User: The target is the DUF7832 domain-containing protein from Rhodopirellula islandica.

Target sequence: MKYFDVSWCESEDEMDEQARLFGTILAWAANNQHLSADCVEDNPDVLERVRSRSMDSGMFFADIAYALCDGKICDHDFTDAAQEFMSHYIDKNLKQFADDFYGVRGQELPADDSWDAYDRLAAVFDQRFSDWQAHS

Starting minibinder sequence: SKKKTLFLNMRRAARRILENAEIDGEYYVKSAKKTTLSAVEEYLDGGNEEIEEVVEEYLEILDSDLSPEEKAKELLELMEEFEEIIN

Modelled complex:
Amino acid sequence: MKYFDVSWCESEDEMDEQARLFGTILAWAANNQHLSADCVEDNPDVLERVRSRSMDSGMFFADIAYALCDGKICDHDFTDAAQEFMSHYIDKNLKQFADDFYGVRGQELPADDSWDAYDRLAAVFDQRFSDWQAHS
Amino acid sequence: SKKKTLFLNMRRAARRILENAEIDGEYYVKSAKKTTLSAVEEYLDGGNEEIEEVVEEYLEILDSDLSPEEKAKELLELMEEFEEIIN
């Protein structure tokens, strides 16, 4: 199952904005051991850069998504345990996920990506994951 | 279309090299090669000689002795040719 594919986008701007959105949850998944063993083994360079926060461009969430998933985000990019949460949050409740993302970054004017924004988003994702675990 | 998706991926990768050329250009060059090979496998249909030629040239530029900034500028010029092929 695909959660996102760049072939669904009609412009580079749409590709970048979608990749920024999904790059946040992918960075969170990396930091919380939710990426599959194959994804981890295939992507040592970008994952070290996520861990060390050595990516710091204004578009680094998008760069993370492209480096990890080559413009496609699939259920096999996550552990078996995380796949049900991801199906719940980033597919079936995509509007809530997007609202969480834009609520942190500002909804009407895209800001540069930052690790401060990541930390605020990660706290939201932690709460969403905790709530899901309590009710599943 | 698959051709448009491949084009957009390759142009985006070149732009990311350019924007990061001063600090981390060699990482973005390596990343562009990896993502382009993957996109070619996914989105390039066989039998399109013009696009195959563009892909070969793109990869040759990435593997060249040029600086990351020079690579990105040549790649972006090449993407103008790619855009003409698919329009």

Expert: All structures and binding effects here are computed predictions, untested by experiment.

User: Is the binder variant D24S predicted to improve on the starting design?

Expert: No, it is a predicted step backward. The binder's loop residue D24 forms a salt bridge with target R49, while serine hydrogen-bonds to target D56 instead. That neutral contact probably cannot replace the charge pair.

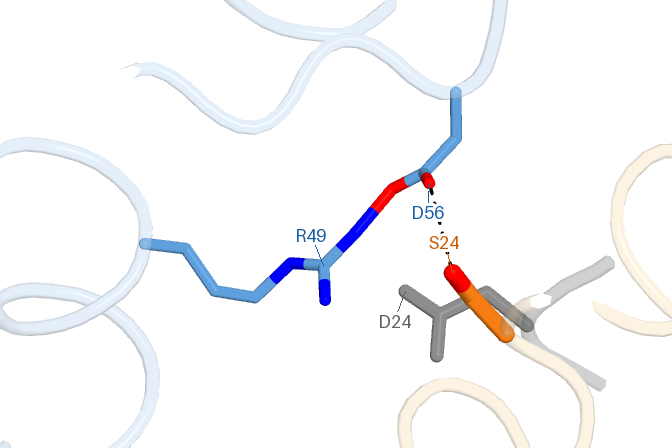
D24S is shown with the old side chain gray, the new one orange, and target R49 and D56 blue. Here and below, any dashes link polar atoms that lie close in one sampled model; the discussion ignores those that don't recur across predictions.

User: If we swap in Y28W, does the binder hold on any differently?

Expert: Yes, its modeled hold is far weaker. Y28, in the binder's second helix, packs against target D63 and hydrogen-bonds to it. Tryptophan keeps only the packing, suggesting that the tyrosine hydroxyl matters here.

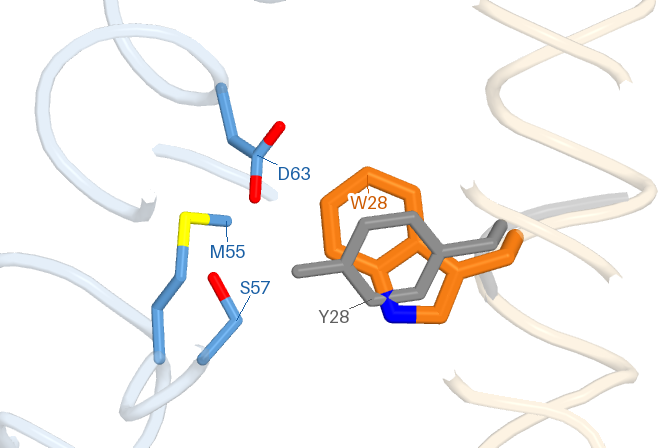
Y28W is shown with target M55, S57 and D63.

User: Does binding get worse or better with Y28H?

Expert: Worse, the prediction says. Histidine hardly reaches target D63, so the smaller ring seems to give up both tyrosine's hydrogen bond and most of its packing.

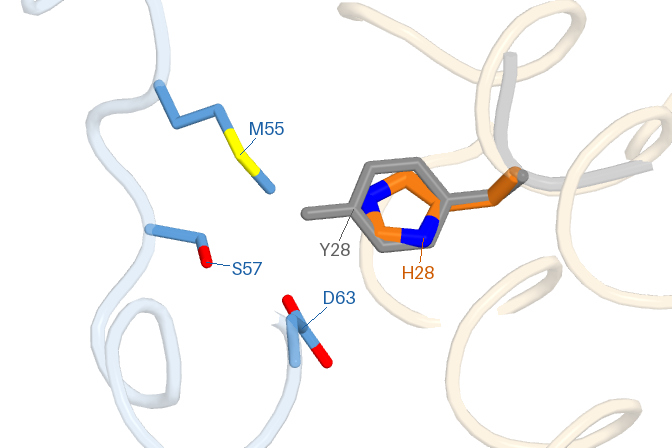
Y28H appears beside target M55, S57 and D63.

User: Is R15M expected to be an improvement?

Expert: No, it is predicted to be far worse. R15, in the binder's first helix, packs against target E12 and forms a salt bridge with it. With methionine, the binder has no reliable placement on the target, possibly because that charge pair is gone.

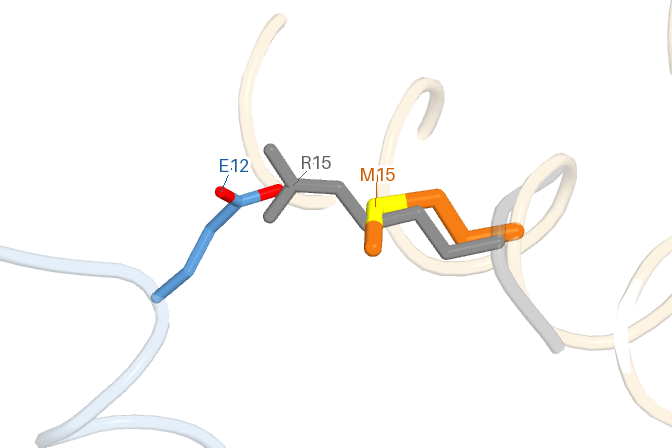
R15M is shown with target E12.

User: Does R16Y change the binder's hold?

Expert: Yes, it is predicted to hold on better. In the first helix, arginine hydrogen-bonds to target S57, lies against M59 and pairs with D63. Tyrosine instead hydrogen-bonds to target D16 and packs against target D16, M59, A62 and Y66. An aromatic ring with a polar tip appears to suit this partly hydrophobic patch, even though binder Y28 loses its hydrogen bond to target D63. R16Y carries forward as the best design so far.

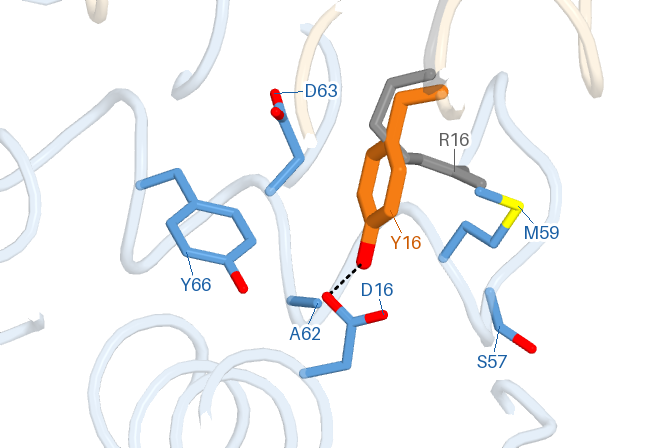
R16Y is shown among target D16, S57, M59, A62, D63 and Y66.

User: Is binding worse or better when S31Y is added?

Expert: Much worse, as modeled. S31, in the binder's second helix, hydrogen-bonds to target D63, whereas tyrosine rests on target Y66 and A67. Binder R12 loses its salt bridge to D63 and binder Y16 loses some packing, so the added bulk may unsettle its neighbors.

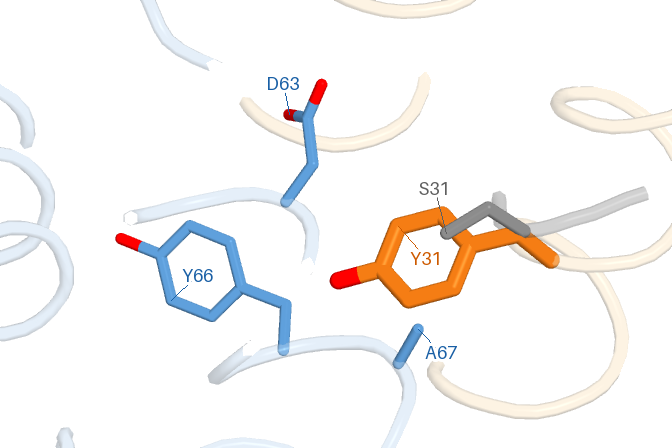
S31Y appears with target D63, Y66 and A67.

User: Does Y16S improve on the best design so far?

Expert: No, it is a large predicted step backward. Serine only grazes target D63, giving up tyrosine's hydrogen bond and its packing across target D16, M59, A62 and Y66. It is probably too small to cover this patch.

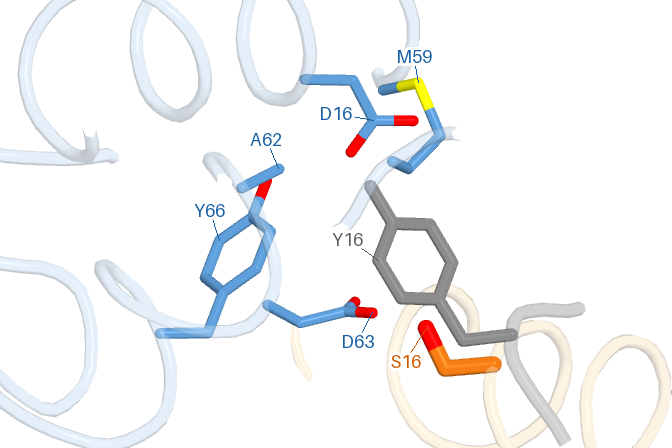
Y16S is shown with target D16, M59, A62, D63 and Y66.

User: With R15K, does the binder hold on differently?

Expert: Yes, its predicted hold is much weaker. In the best design so far, R15 forms salt bridges with both target E12 and D16, but lysine keeps only the one to E12. Charge alone seems insufficient, and arginine's broad guanidinium group may be what spans both acids.

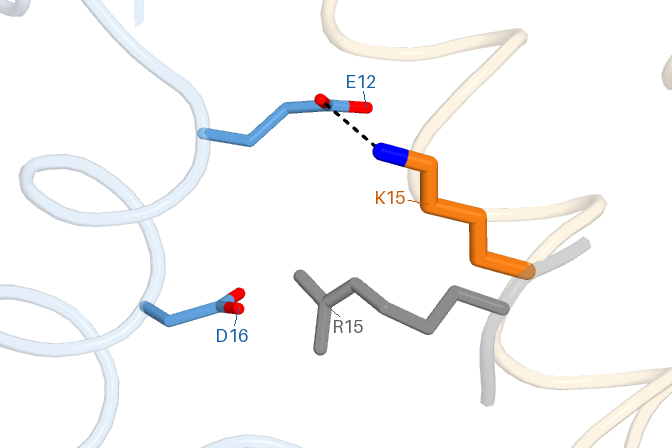
R15K appears beside target E12 and D16.

User: Does K34P make binding worse or better?

Expert: Far worse, by prediction. K34, in the binder's second helix, hydrogen-bonds to target N43 and the backbone of target A67, and pairs with target D70. The proline variant yields no trustworthy complex. Proline cannot make those side-chain bonds and may also distort the helix.

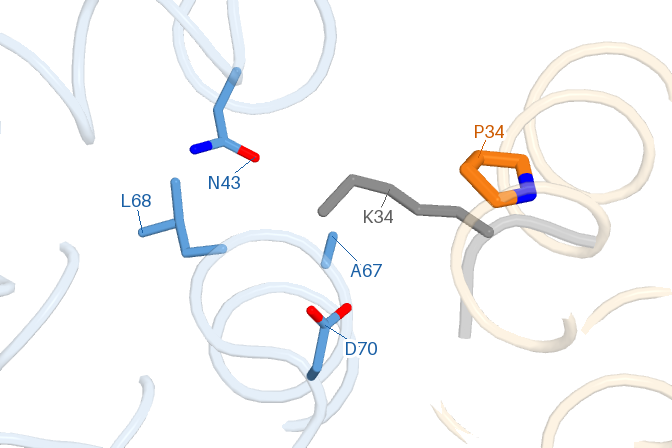
K34P is shown with target N43, A67, L68 and D70.

User: Is Y16V an improvement on the best design so far?

Expert: No, computed binding is far worse. Valine just brushes target D63 and replaces none of tyrosine's contacts with target D16, M59, A62 and Y66. Together with serine, this suggests that the position needs reach, which a small hydrophobic group lacks.

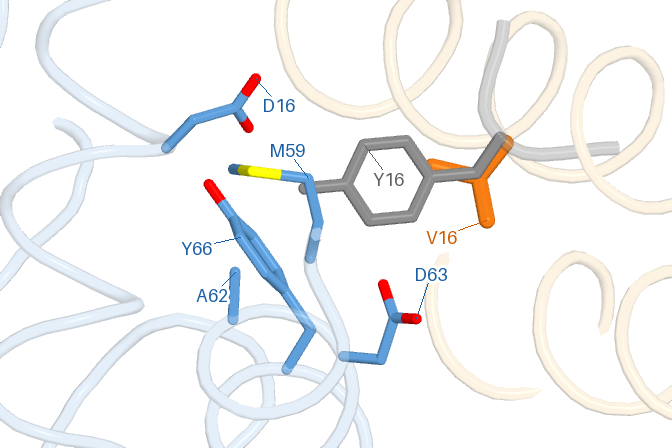
Y16V appears among target D16, M59, A62, D63 and Y66.

User: Does swapping in R12F alter the hold?

Expert: Yes, the expected hold weakens greatly. R12, in the binder's first helix, lies against target E12 and Y66 and forms a salt bridge with target D63. With phenylalanine, the binder cannot be placed with confidence. An uncharged ring is plausibly a poor match for these acidic surroundings.

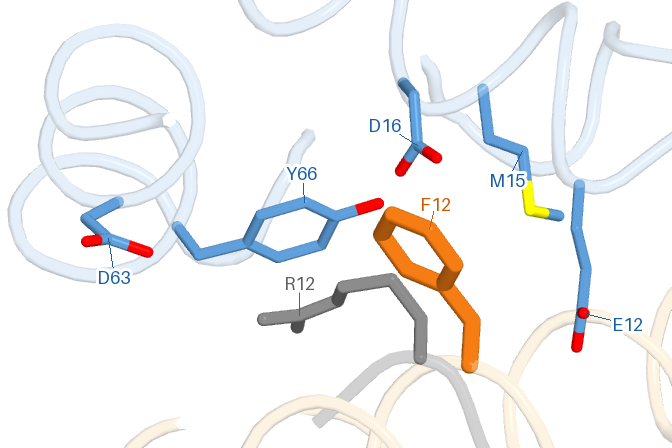
R12F is shown with target E12, M15, D16, D63 and Y66.

User: Is binding worse or better with S31A?

Expert: Much worse, in the prediction. Alanine loses serine's hydrogen bond to target D63 and makes no lasting contact of its own. As with S31Y, binder R12 loses its bridge to D63 and binder Y16 leaves target A62, so the small hydroxyl may help organize nearby contacts.

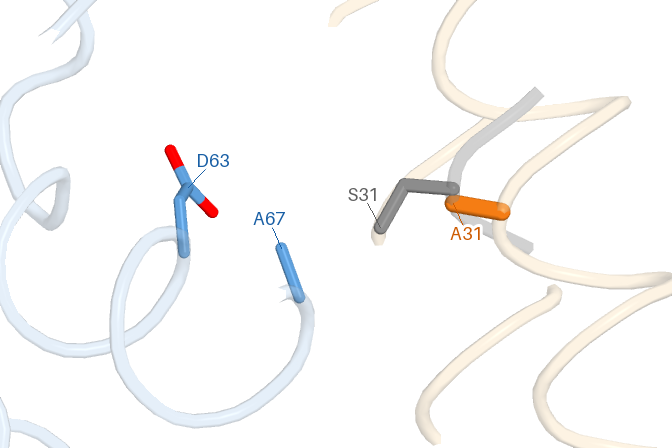
S31A appears beside target D63 and A67.

User: Is R15I predicted to be an improvement?

Expert: No, it is a large modeled setback. Isoleucine cannot form arginine's salt bridges with target E12 and D16, and no dependable bound arrangement emerges. This acidic site appears unsuited to a hydrophobic side chain.

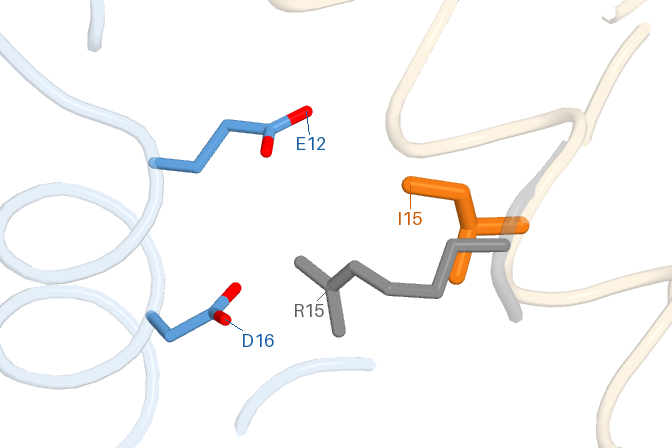
R15I is shown with target E12 and D16.

User: Does the binder hold on any differently with D24K?

Expert: Yes, it is predicted to hold far less well. In the best design so far, D24 rests against target M55. Lysine instead packs and forms a salt bridge with target D56, but binder R12, Y16 and E19 lose contacts with target D63, A62 and M59, respectively. Those losses may outweigh the new pair.

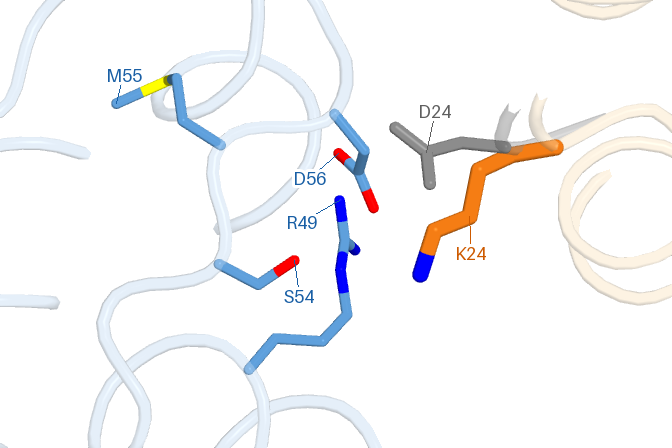
D24K appears with target R49, S54, M55 and D56.

User: Does binding get worse or better with R15M, now that R16Y is present?

Expert: Far worse again, as predicted. The substitution removes the charge that pairs with target E12 and D16, and the binder's placement is once more uncertain. Binder Y16 apparently cannot compensate.

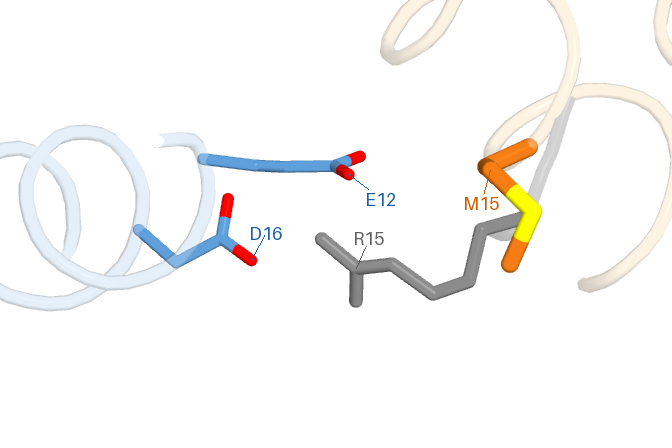
R15M is shown beside target E12 and D16.

User: Is Y27W an improvement on the best design so far?

Expert: Yes, it is a predicted improvement. Y27, in the binder's second helix, packs against target R49, M55, F60 and D63 and hydrogen-bonds to D63. Tryptophan keeps the packing on target R49, M55 and D63, trades F60 for V46 and A67, and hydrogen-bonds to target D45 instead. The larger indole probably fits this mixed surface better while still offering a donor. Binder Y28 regains its hydrogen bond to target D63, although binder R12 loses its salt bridge there. Y27W is kept.

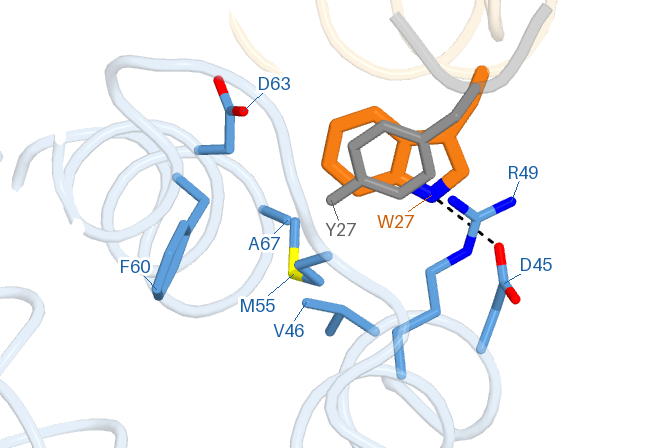
Y27W is shown among target D45, V46, R49, M55, F60, D63 and A67.

User: Which design is best overall?

Expert: R16Y/Y27W is predicted to bind far better than the starting design, and its interface is modeled with confidence.

Final sequence: SKKKTLFLNMRRAARYILENAEIDGEWYVKSAKKTTLSAVEEYLDGGNEEIEEVVEEYLEILDSDLSPEEKAKELLELMEEFEEIIN

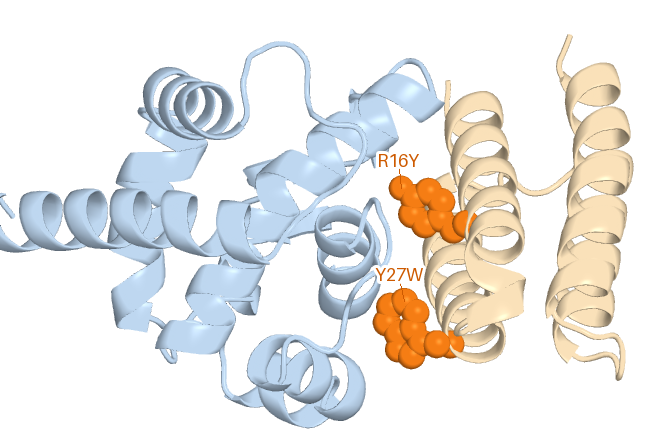
The whole final complex shows the target in pale blue, the binder in pale orange, and the R16Y/Y27W side chains as orange spheres.

User: What does this target want from a binder?

Expert: The predictions favor large aromatics that can donate hydrogen bonds, surrounded by positive charges facing the target's acids. Tyrosine at binder position 16 covers target M59, A62 and Y66 while bonding to D16. Tryptophan at binder position 27 covers target V46, R49, M55 and A67 while bonding to D45.

They also favor keeping binder R15 for target E12 and D16, binder R12 against target E12 and Y66, and binder K34 for target A67 and D70. Binder D24 and Y28, which meet target R49 and D63 respectively, outperform their tested replacements, as does the small, polar binder S31.

The predictions argue against small side chains at binder position 16, lysine or hydrophobic residues at 15, phenylalanine at 12, proline at 34, and removing or reversing the charge at 24.